Changing a minibinder against ubiquitin-fold modifier-conjugating enzyme 1

A lone tryptophan stood out in the binding site on ubiquitin-fold modifier-conjugating enzyme 1, lying near a phenylalanine, a tyrosine and a helical stretch of small and branched hydrophobic residues.

Target sequence: MSSEGAVDHLPSMKYLAGPRDKVDWENRLTEEFLALINICESNKNEGKDWFTIEPTADGLKWSGKCWFYHEMKKYEFDYEFELPVSYPLTPPEILIPSLDGKTAKMYRGGAICMTDHFYPLWKKHVPKFGIIHALVLGLAPWLAAEVPDLVGKNLI

Starting binder, 84 residues: KEDLEDVFDRLMKLKSSLPGNPNGGIFFTIFEFEYNIIKDDDDDDDDEDLIRMLESMKRYFSNFDDFDDFREVFEEFIEELRNQ

Modelled complex:
């Protein structure tokens, strides 16, 4: 591992295993944790944090804080998701309950509406995509698009 | 692939313009993931994937005046790919 550019060590999950797959799920969950830890540590070392995350012990329920800056102000939200039974074939549905009903880009109950790009990309790359990809390719673009609009409408 | 590496190289040279932008981590994390996904994908629709990626990045950051240089780079490459 002499260079990331030469080896491409960005997260890529190997186990096609869901919560009911026992030992293989434990291996998959370990991959998920390592990817999240590496990105969180890299972000902290560069002063570029934008989320925190933690799971329940069984790895089925996840929650954290995320934030985005607009006009030099920090907007912070609690987010959460549960892994679907078919995970990782189906990506998690990420909820931001405090914003429920405030934007058209959200389903009832606070589940964010991912961009049209996200779901085809996820499907094409099963099992390589994991929770970090749902955050980076789903949640992060949503924040970038929606926080400025919500602020402009005085809803946050 | 060479077009994608050119986009990546130009954007990484512009990365230094974002140290004072508090959203820099979000922007470059999204771009690095998208870039490596396309780079590692060997299927026949690389040009369509690259256009989709560039259009998505433009949409993600449409409200960031600080990203105008990035937007110009993306528009140049999208036009080049569409004129092949």
């Amino acid at each position: 591992m002499s260079s990331e550019g030469a080896v491409d060590h960005l997260p890529s999950m190997k186990y096609l295993a869901g919560p009911r797959d026992k030992v293989d799920w434990e291996n998959r969950l370990t991959e998920e944790f390592l990817a999240l830890i590496n990105i969180c540590e890299s972000n902290k070392n560069e002063g570029k944090d934008w989320f925190t995350i933690e799971p329940t012990a069984d790895g089925l329920k996840w929650s954290g804080k995320c934030w985005f800056y607009h006009e030099m102000k920090k907007y912070e939200f609690d987010y959460e998701f549960e892994l679907p039974v078919s995970y990782p074939l189906t990506p998690p549905e990420i909820l931001i309950p405090s914003l429920d009903g405030k934007t058209a880009k959200m389903y009832r109950g606070g589940a964010i509406c991912m961009t049209d790009h996200f779901y085809p990309l996820w499907k094409k790359h099963v099992p390589k995509f994991g929770i970090i990809h749902a955050l980076v390719l789903g949640l992060a673009p949503w924040l970038a698009a929606e926080v400025p609009d919500l602020v402009g409408k005085n809803l946050i | 692939k060479e077009d994608l590496e050119d986009v990546f190289d130009r954007l990484m040279k512009l990365k230094s313009s974002l140290p004072g932008n508090p959203n820099g981590g979000i922007f470059f994390t999204i771009f690095e993931f998208e870039y490596n996904i396309i780079k590692d994908d060997d299927d026949d629709d690389d040009d369509e994937d690259l256009i989709r990626m560039l259009e998505s990045m433009k949409r993600y950051f449409s409200n960031f005046d600080d990203f105008d240089d990035f937007r110009e780079v993306f528009e140049e490459f999208i036009e080049e790919l569409r004129n092949q």

All structures and binding effects described here were computed, and only experiments could confirm them.

That tryptophan was the target's W50. The binder laid its second helix across the site, with I26 against target W50 and F68, I30 against target A140 and P141, and F33 among target L10, P11, I39, I132, H133 and V136. An acidic binder loop paired with target K124. In each round, a script made changes to the best design so far.

Applied to the starting design in round 1, T29->Q and D40->E were predicted to favor binding. Threonine had only packed against target V136. The longer glutamine kept that contact and reached target N43 and W50 with hydrogen bonds. Binder position 40 had no steady contact in either form, so the new bonds were the likelier explanation. Both changes were carried forward.

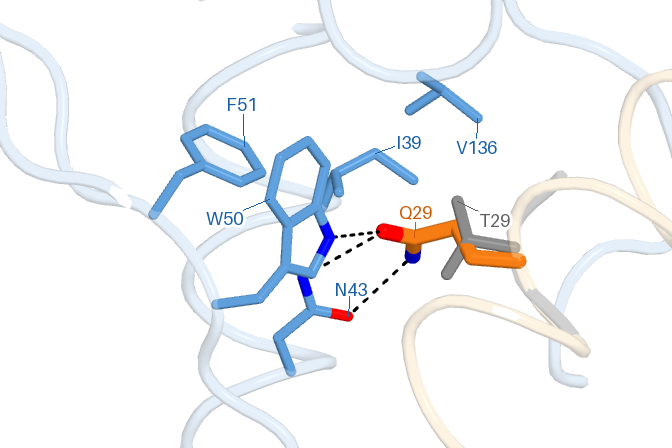
T29->Q among target I39, N43, W50 and V136, with the old side chain gray, the new one orange and target residues blue. The close-ups each come from a single predicted structure, whose polar contacts are dashed; only those that persist from model to model count as bonds in the text.

In round 2, I30->F and F64->I kept predicted binding about steady. The new ring at position 30 traded target A140 for L137 while staying on P141, and isoleucine at 64 gave up the phenylalanine's packing on target F68, A144 and P148. The pose shifted, and binder K15 paired with target E46, so gains and losses may have cancelled. Neither change was kept.

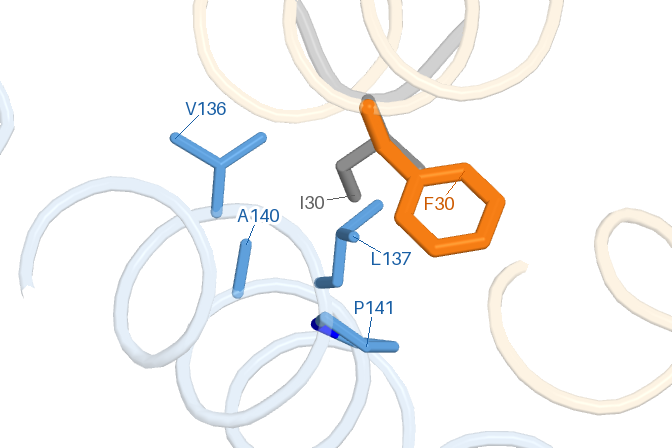
I30->F beside target V136, L137, A140 and P141.

In comparison to the best design so far, the round 3 binder carrying Y60->K and F61->Y showed a large gain in predicted affinity. Tyrosine 60 had rested on target P141, whereas the lysine only grazed T115. At position 61, a glancing contact with target A144 became real packing. Elsewhere, binder K15 paired with target E46, and binder E32 and Y35 met target L10 and V7. Better overall seating may have contributed, but neither change could be credited alone. Both were carried forward.

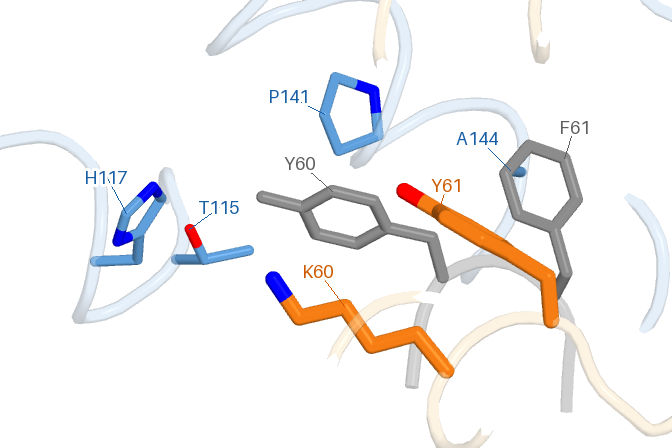
Y60->K and F61->Y near target T115, H117, P141 and A144.

With F33->L and D41->E in round 4, the modelled binder appeared to bind much less tightly. Leucine still touched target H133, V136 and L137, but lacked the ring's reach to L10, P11, I39 and I132. Glutamate at 41 preserved the salt bridge to target K124 and the hydrogen bond to H125. An underfilled hydrophobic pocket was therefore the likelier cause, and the pair was dropped.

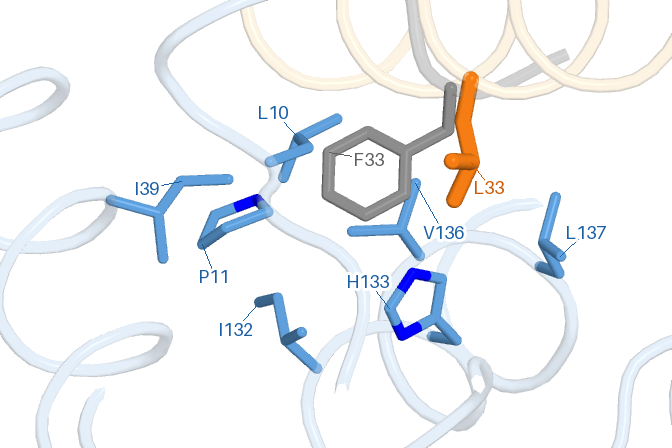
F33->L among target L10, P11, I39, I132, H133, V136 and L137.

Applied to the best design so far in round 5, N36->V and K60->V strongly disfavored binding in the prediction. Valine 36 added target V7 to the asparagine's contact with L10, and valine 60 packed on target P141 where lysine had only brushed T115. Although binder E34 lost its packing on target H117, the contacts did not explain so large a decline. Both changes were discarded.

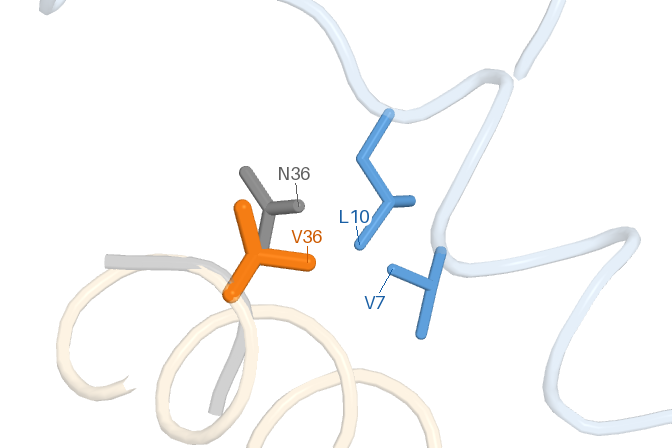
N36->V next to target V7 and L10.

In round 6, G25->M and F64->Q raised predicted binding. Glycine, with no side chain, had scarcely reached target K48, while the long, flexible methionine lay along N43, E46 and K48. Glutamine 64 lost the ring's packing on target F68 and A144, but stayed on P148 and hydrogen-bonded to the A144 backbone. Either could have outweighed the lost salt bridge between binder K15 and target E46. Both were carried forward.

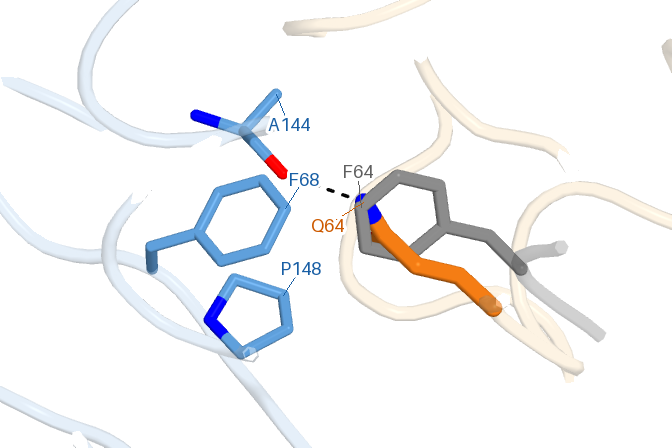
F64->Q beside target F68, A144 and P148.

The round 7 binder, carrying P19->K and E34->Y, showed a loss of predicted affinity against the best design so far. Lysine 19 only skimmed target K48, where proline had made no steady contact. Tyrosine 34 stayed on target L137 and added L121, but gave up the glutamate's hydrogen bond and packing with H117. That polar partnership may have been worth more than the added hydrophobic contact. The pair was not kept.

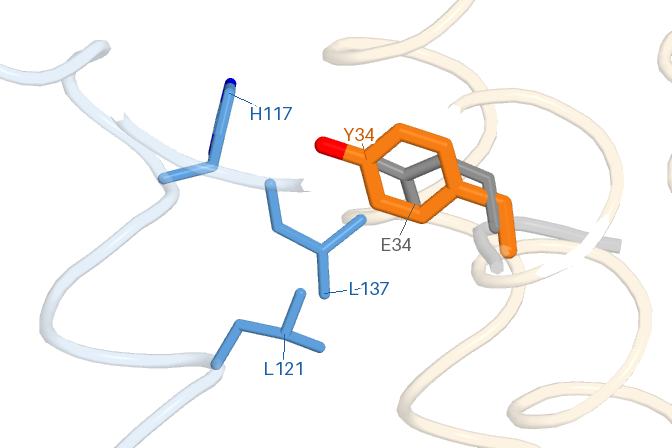
E34->Y near target H117, L121 and L137.

With M25->H and E34->Y in round 8, the binder was predicted to bind much less tightly. Histidine hydrogen-bonded to target N43 and touched K48, but lost the methionine's contact with E46. Tyrosine again failed to engage target H117, this time touching only L137. The pose shifted, taking binder I26 off target A140 and binder F27 off target F68. A second decline with tyrosine 34 strengthened the case for glutamate, and both changes were dropped.

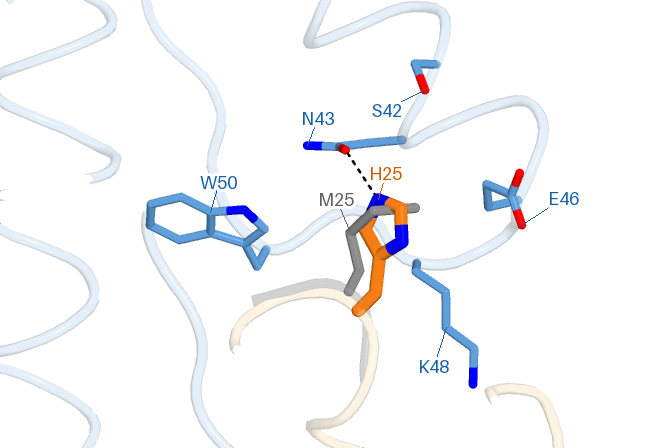
M25->H near target N43, E46, K48 and W50.

Applied in round 9, E5->D and D41->Y were about binding-neutral in the model. Aspartate 5 found target S3, where glutamate had made no steady contact. Tyrosine 41 exchanged the salt bridge with target K124 for packing on L10, S12, H125, K128 and F129, plus hydrogen bonds to H133 and the P11 backbone. This much broader contact brought no computed advantage, and neither change was adopted.

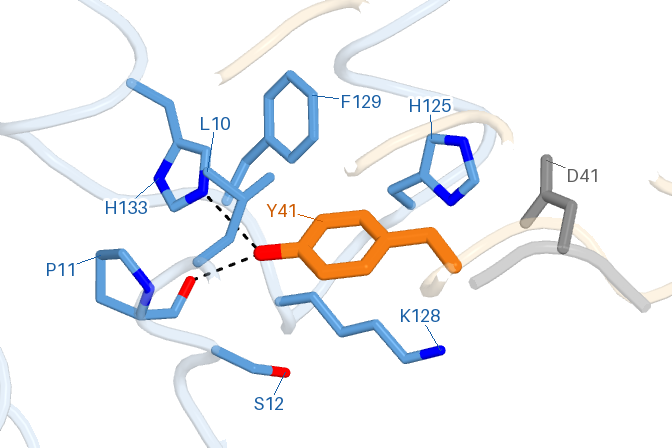
D41->Y among target L10, P11, H125, F129 and H133, with the old binder laid onto the new pose.

In round 10, N36->V and I37->L left predicted binding essentially steady. Leucine covered the same target residues as isoleucine, L121, H125 and F129, and valine again added target V7 to L10. Since valine 36 was tolerated here, suspicion for the round 5 decline moved toward K60->V, though that change was never tested alone. The best design so far stayed as it was.

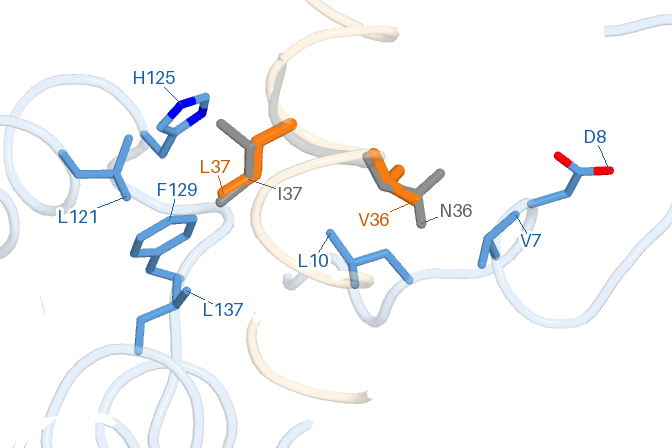
N36->V and I37->L beside target V7, L10, L121, H125 and F129.

In comparison to the best design so far, the round 11 binder carrying S17->T and D41->Q showed no real change in predicted affinity. Binder position 17 lost a backbone hydrogen bond with target K48, and neutral glutamine lost the salt bridge to target K124. Both links seemed dispensable, perhaps because water competes well for exposed polar groups. The changes were not kept.

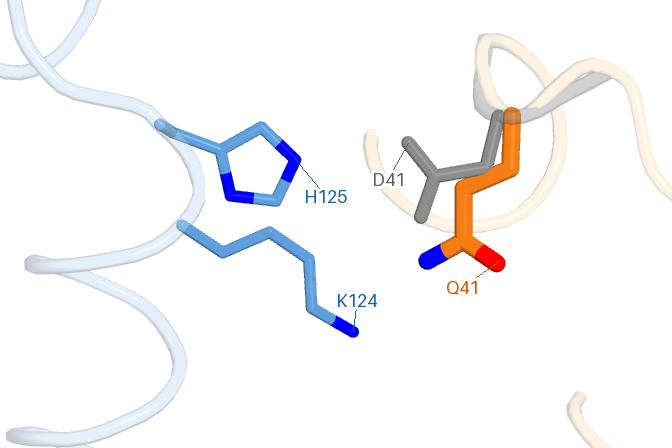
D41->Q near target K124 and H125.

With I30->S and E34->D in round 12, the modelled binder appeared to bind far less tightly. Small, polar serine made only faint contacts where isoleucine had packed on target A140 and P141. Aspartate kept the glutamate's charge but, being one carbon shorter, missed target H117 and hardly met L137. Binder F27 also came off target F68 and A144. Both positions plausibly needed their reach, and the pair was rejected.

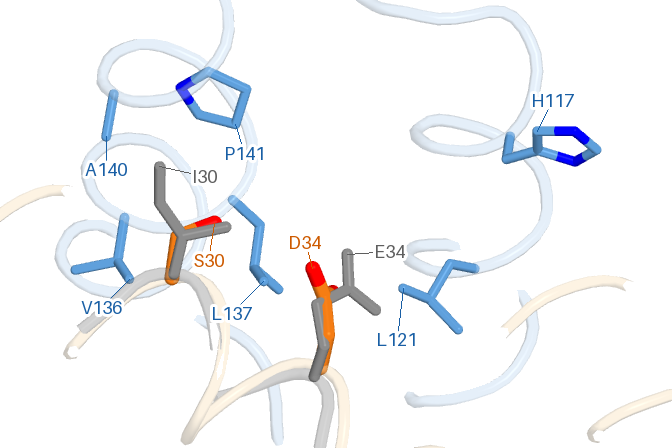
I30->S and E34->D facing target H117, V136, L137, A140 and P141.

Applied in round 13, E32->F and Q64->F were predicted to be roughly binding-neutral. Phenylalanine 32 extended the glutamate's contact with target V7 to A6, H9 and L10. Restoring phenylalanine at 64 recovered packing on target F68 and A144 at the cost of the backbone hydrogen bond. Binder I26 and F27 slipped off target A140 and A144, respectively, which may have offset the gains. Neither change was carried forward.

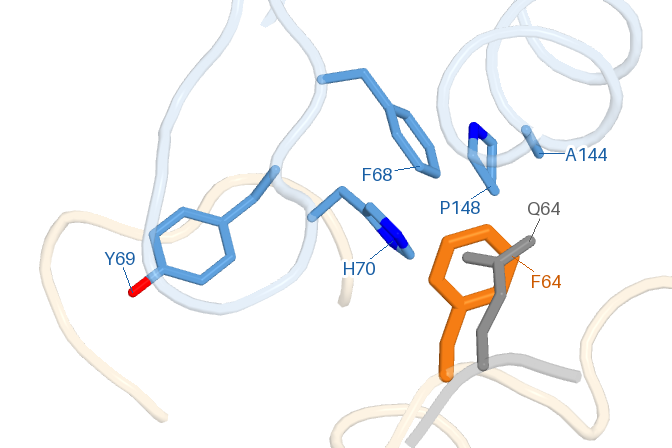
Q64->F beside target F68, Y69, A144 and P148.

In round 14, Q29->F and F33->M sharply lowered predicted binding. No reliable bound arrangement emerged, so new contacts could not be read. Phenylalanine could not have reproduced the glutamine's hydrogen bonds to target N43 and W50, and methionine lacked the broad ring that had spanned the pocket from target L10 to L137. Either loss could have mattered, and both changes were discarded.

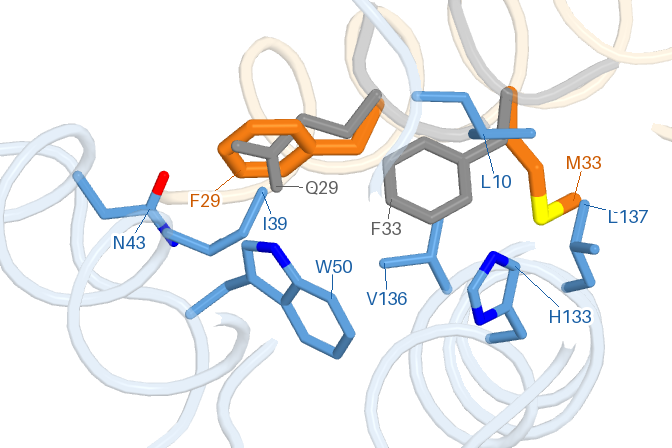
Q29->F and F33->M laid onto the earlier design's pose, near target L10, N43, W50, H133 and L137.

Compared with the best design so far, the round 15 binder carrying E5->W and D41->E showed about the same predicted affinity. Tryptophan gave the previously unengaged position 5 a contact with target S2. Glutamate kept the salt bridge to target K124 and added packing and a hydrogen bond with H125. Its apparent harmlessness pointed again to F33->L as the trouble in round 4. The pair was not adopted.

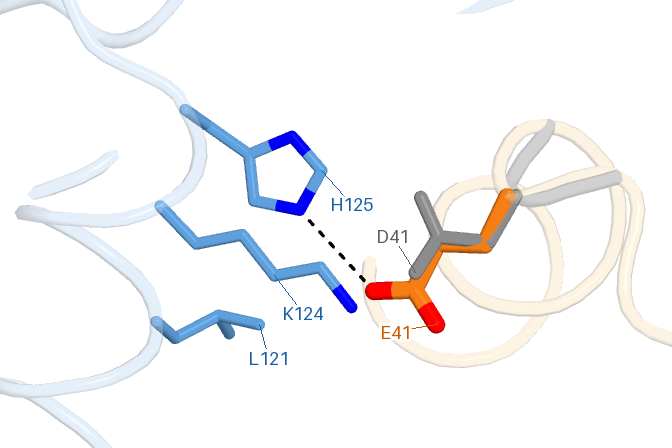
D41->E near target L121, K124 and H125.

With N23->M and I37->L in round 16, the binder was expected to bind much less tightly. The model gave no trustworthy placement on the target. Leucine 37 had been tolerated in round 10, which made N23->M the likelier cause. Asparagine had packed on target F68 and Y69 and hydrogen-bonded to the Y69 backbone, a bond that methionine's side chain was ill suited to replace. Both changes were dropped.

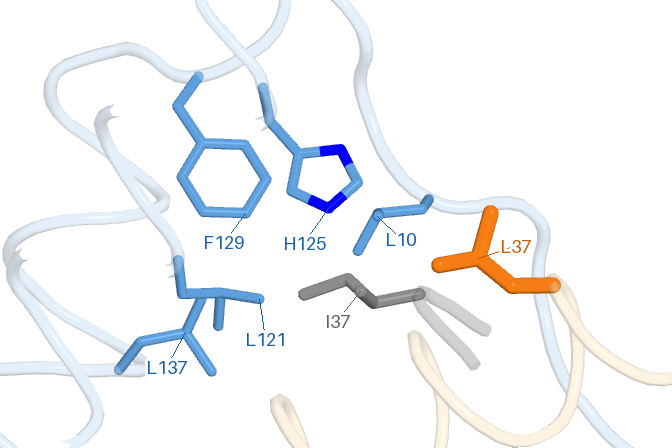
I37->L laid onto the earlier design's pose, beside target L121, H125, F129 and L137.

Applied in round 17, N23->Q and I26->V strongly disfavored binding in the prediction. Again the binder could not be placed with confidence. Glutamine kept an amide but held it farther out, possibly spoiling the bond to the target Y69 backbone, while valine offered less bulk where isoleucine had met target W50, F68 and A140. The two effects could not be separated, and neither change was kept.

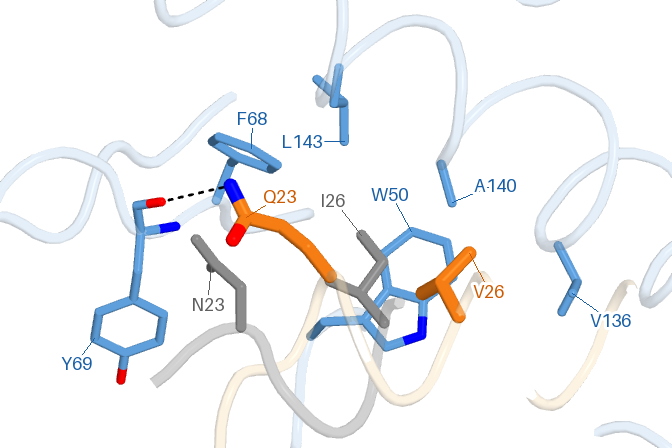
N23->Q and I26->V near target W50, F68, Y69 and A140.

The best design overall came from round 6. It combined G25->M, T29->Q, D40->E, Y60->K, F61->Y and F64->Q, had a confidently modelled interface, and was predicted to bind far better than the start.

Final binder: KEDLEDVFDRLMKLKSSLPGNPNGMIFFQIFEFEYNIIKEDDDDDDDEDLIRMLESMKRKYSNQDDFDDFREVFEEFIEELRNQ

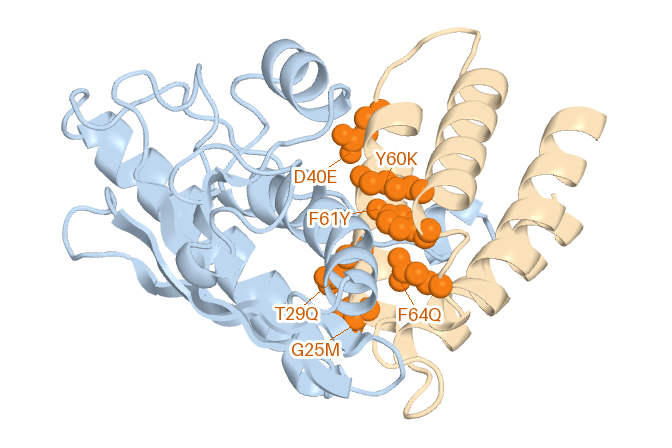
The final complex, with the target pale blue, the binder pale orange and side chains that differ from the start as orange spheres.

Because changes came in pairs, the preferences at single positions remained inferences. The predictions favored a well-filled hydrophobic core on the binder's second helix: phenylalanine at 33 in the pocket around target I39, H133 and V136, isoleucine at 26 against target W50 and F68, a sizeable hydrophobe at 30 over target P141, and isoleucine or leucine at 37 near target L121 and F129.

Around that core, they favored polar side chains of the right length: asparagine at 23 for the target Y69 backbone, glutamine at 29 for target N43 and W50, and glutamate at 34 for target H117. Methionine at 25, along target E46 and K48, and lysine at 60 with tyrosine at 61, near target P141 and A144, also belonged to the favored design. Binder positions 5, 32, 41 and 64 were more forgiving, and extra contacts there did not reliably help. The predictions argued against shrinking the core residues, putting valine at 60, or replacing the fitted hydrogen-bonding side chains at 23, 29 and 34.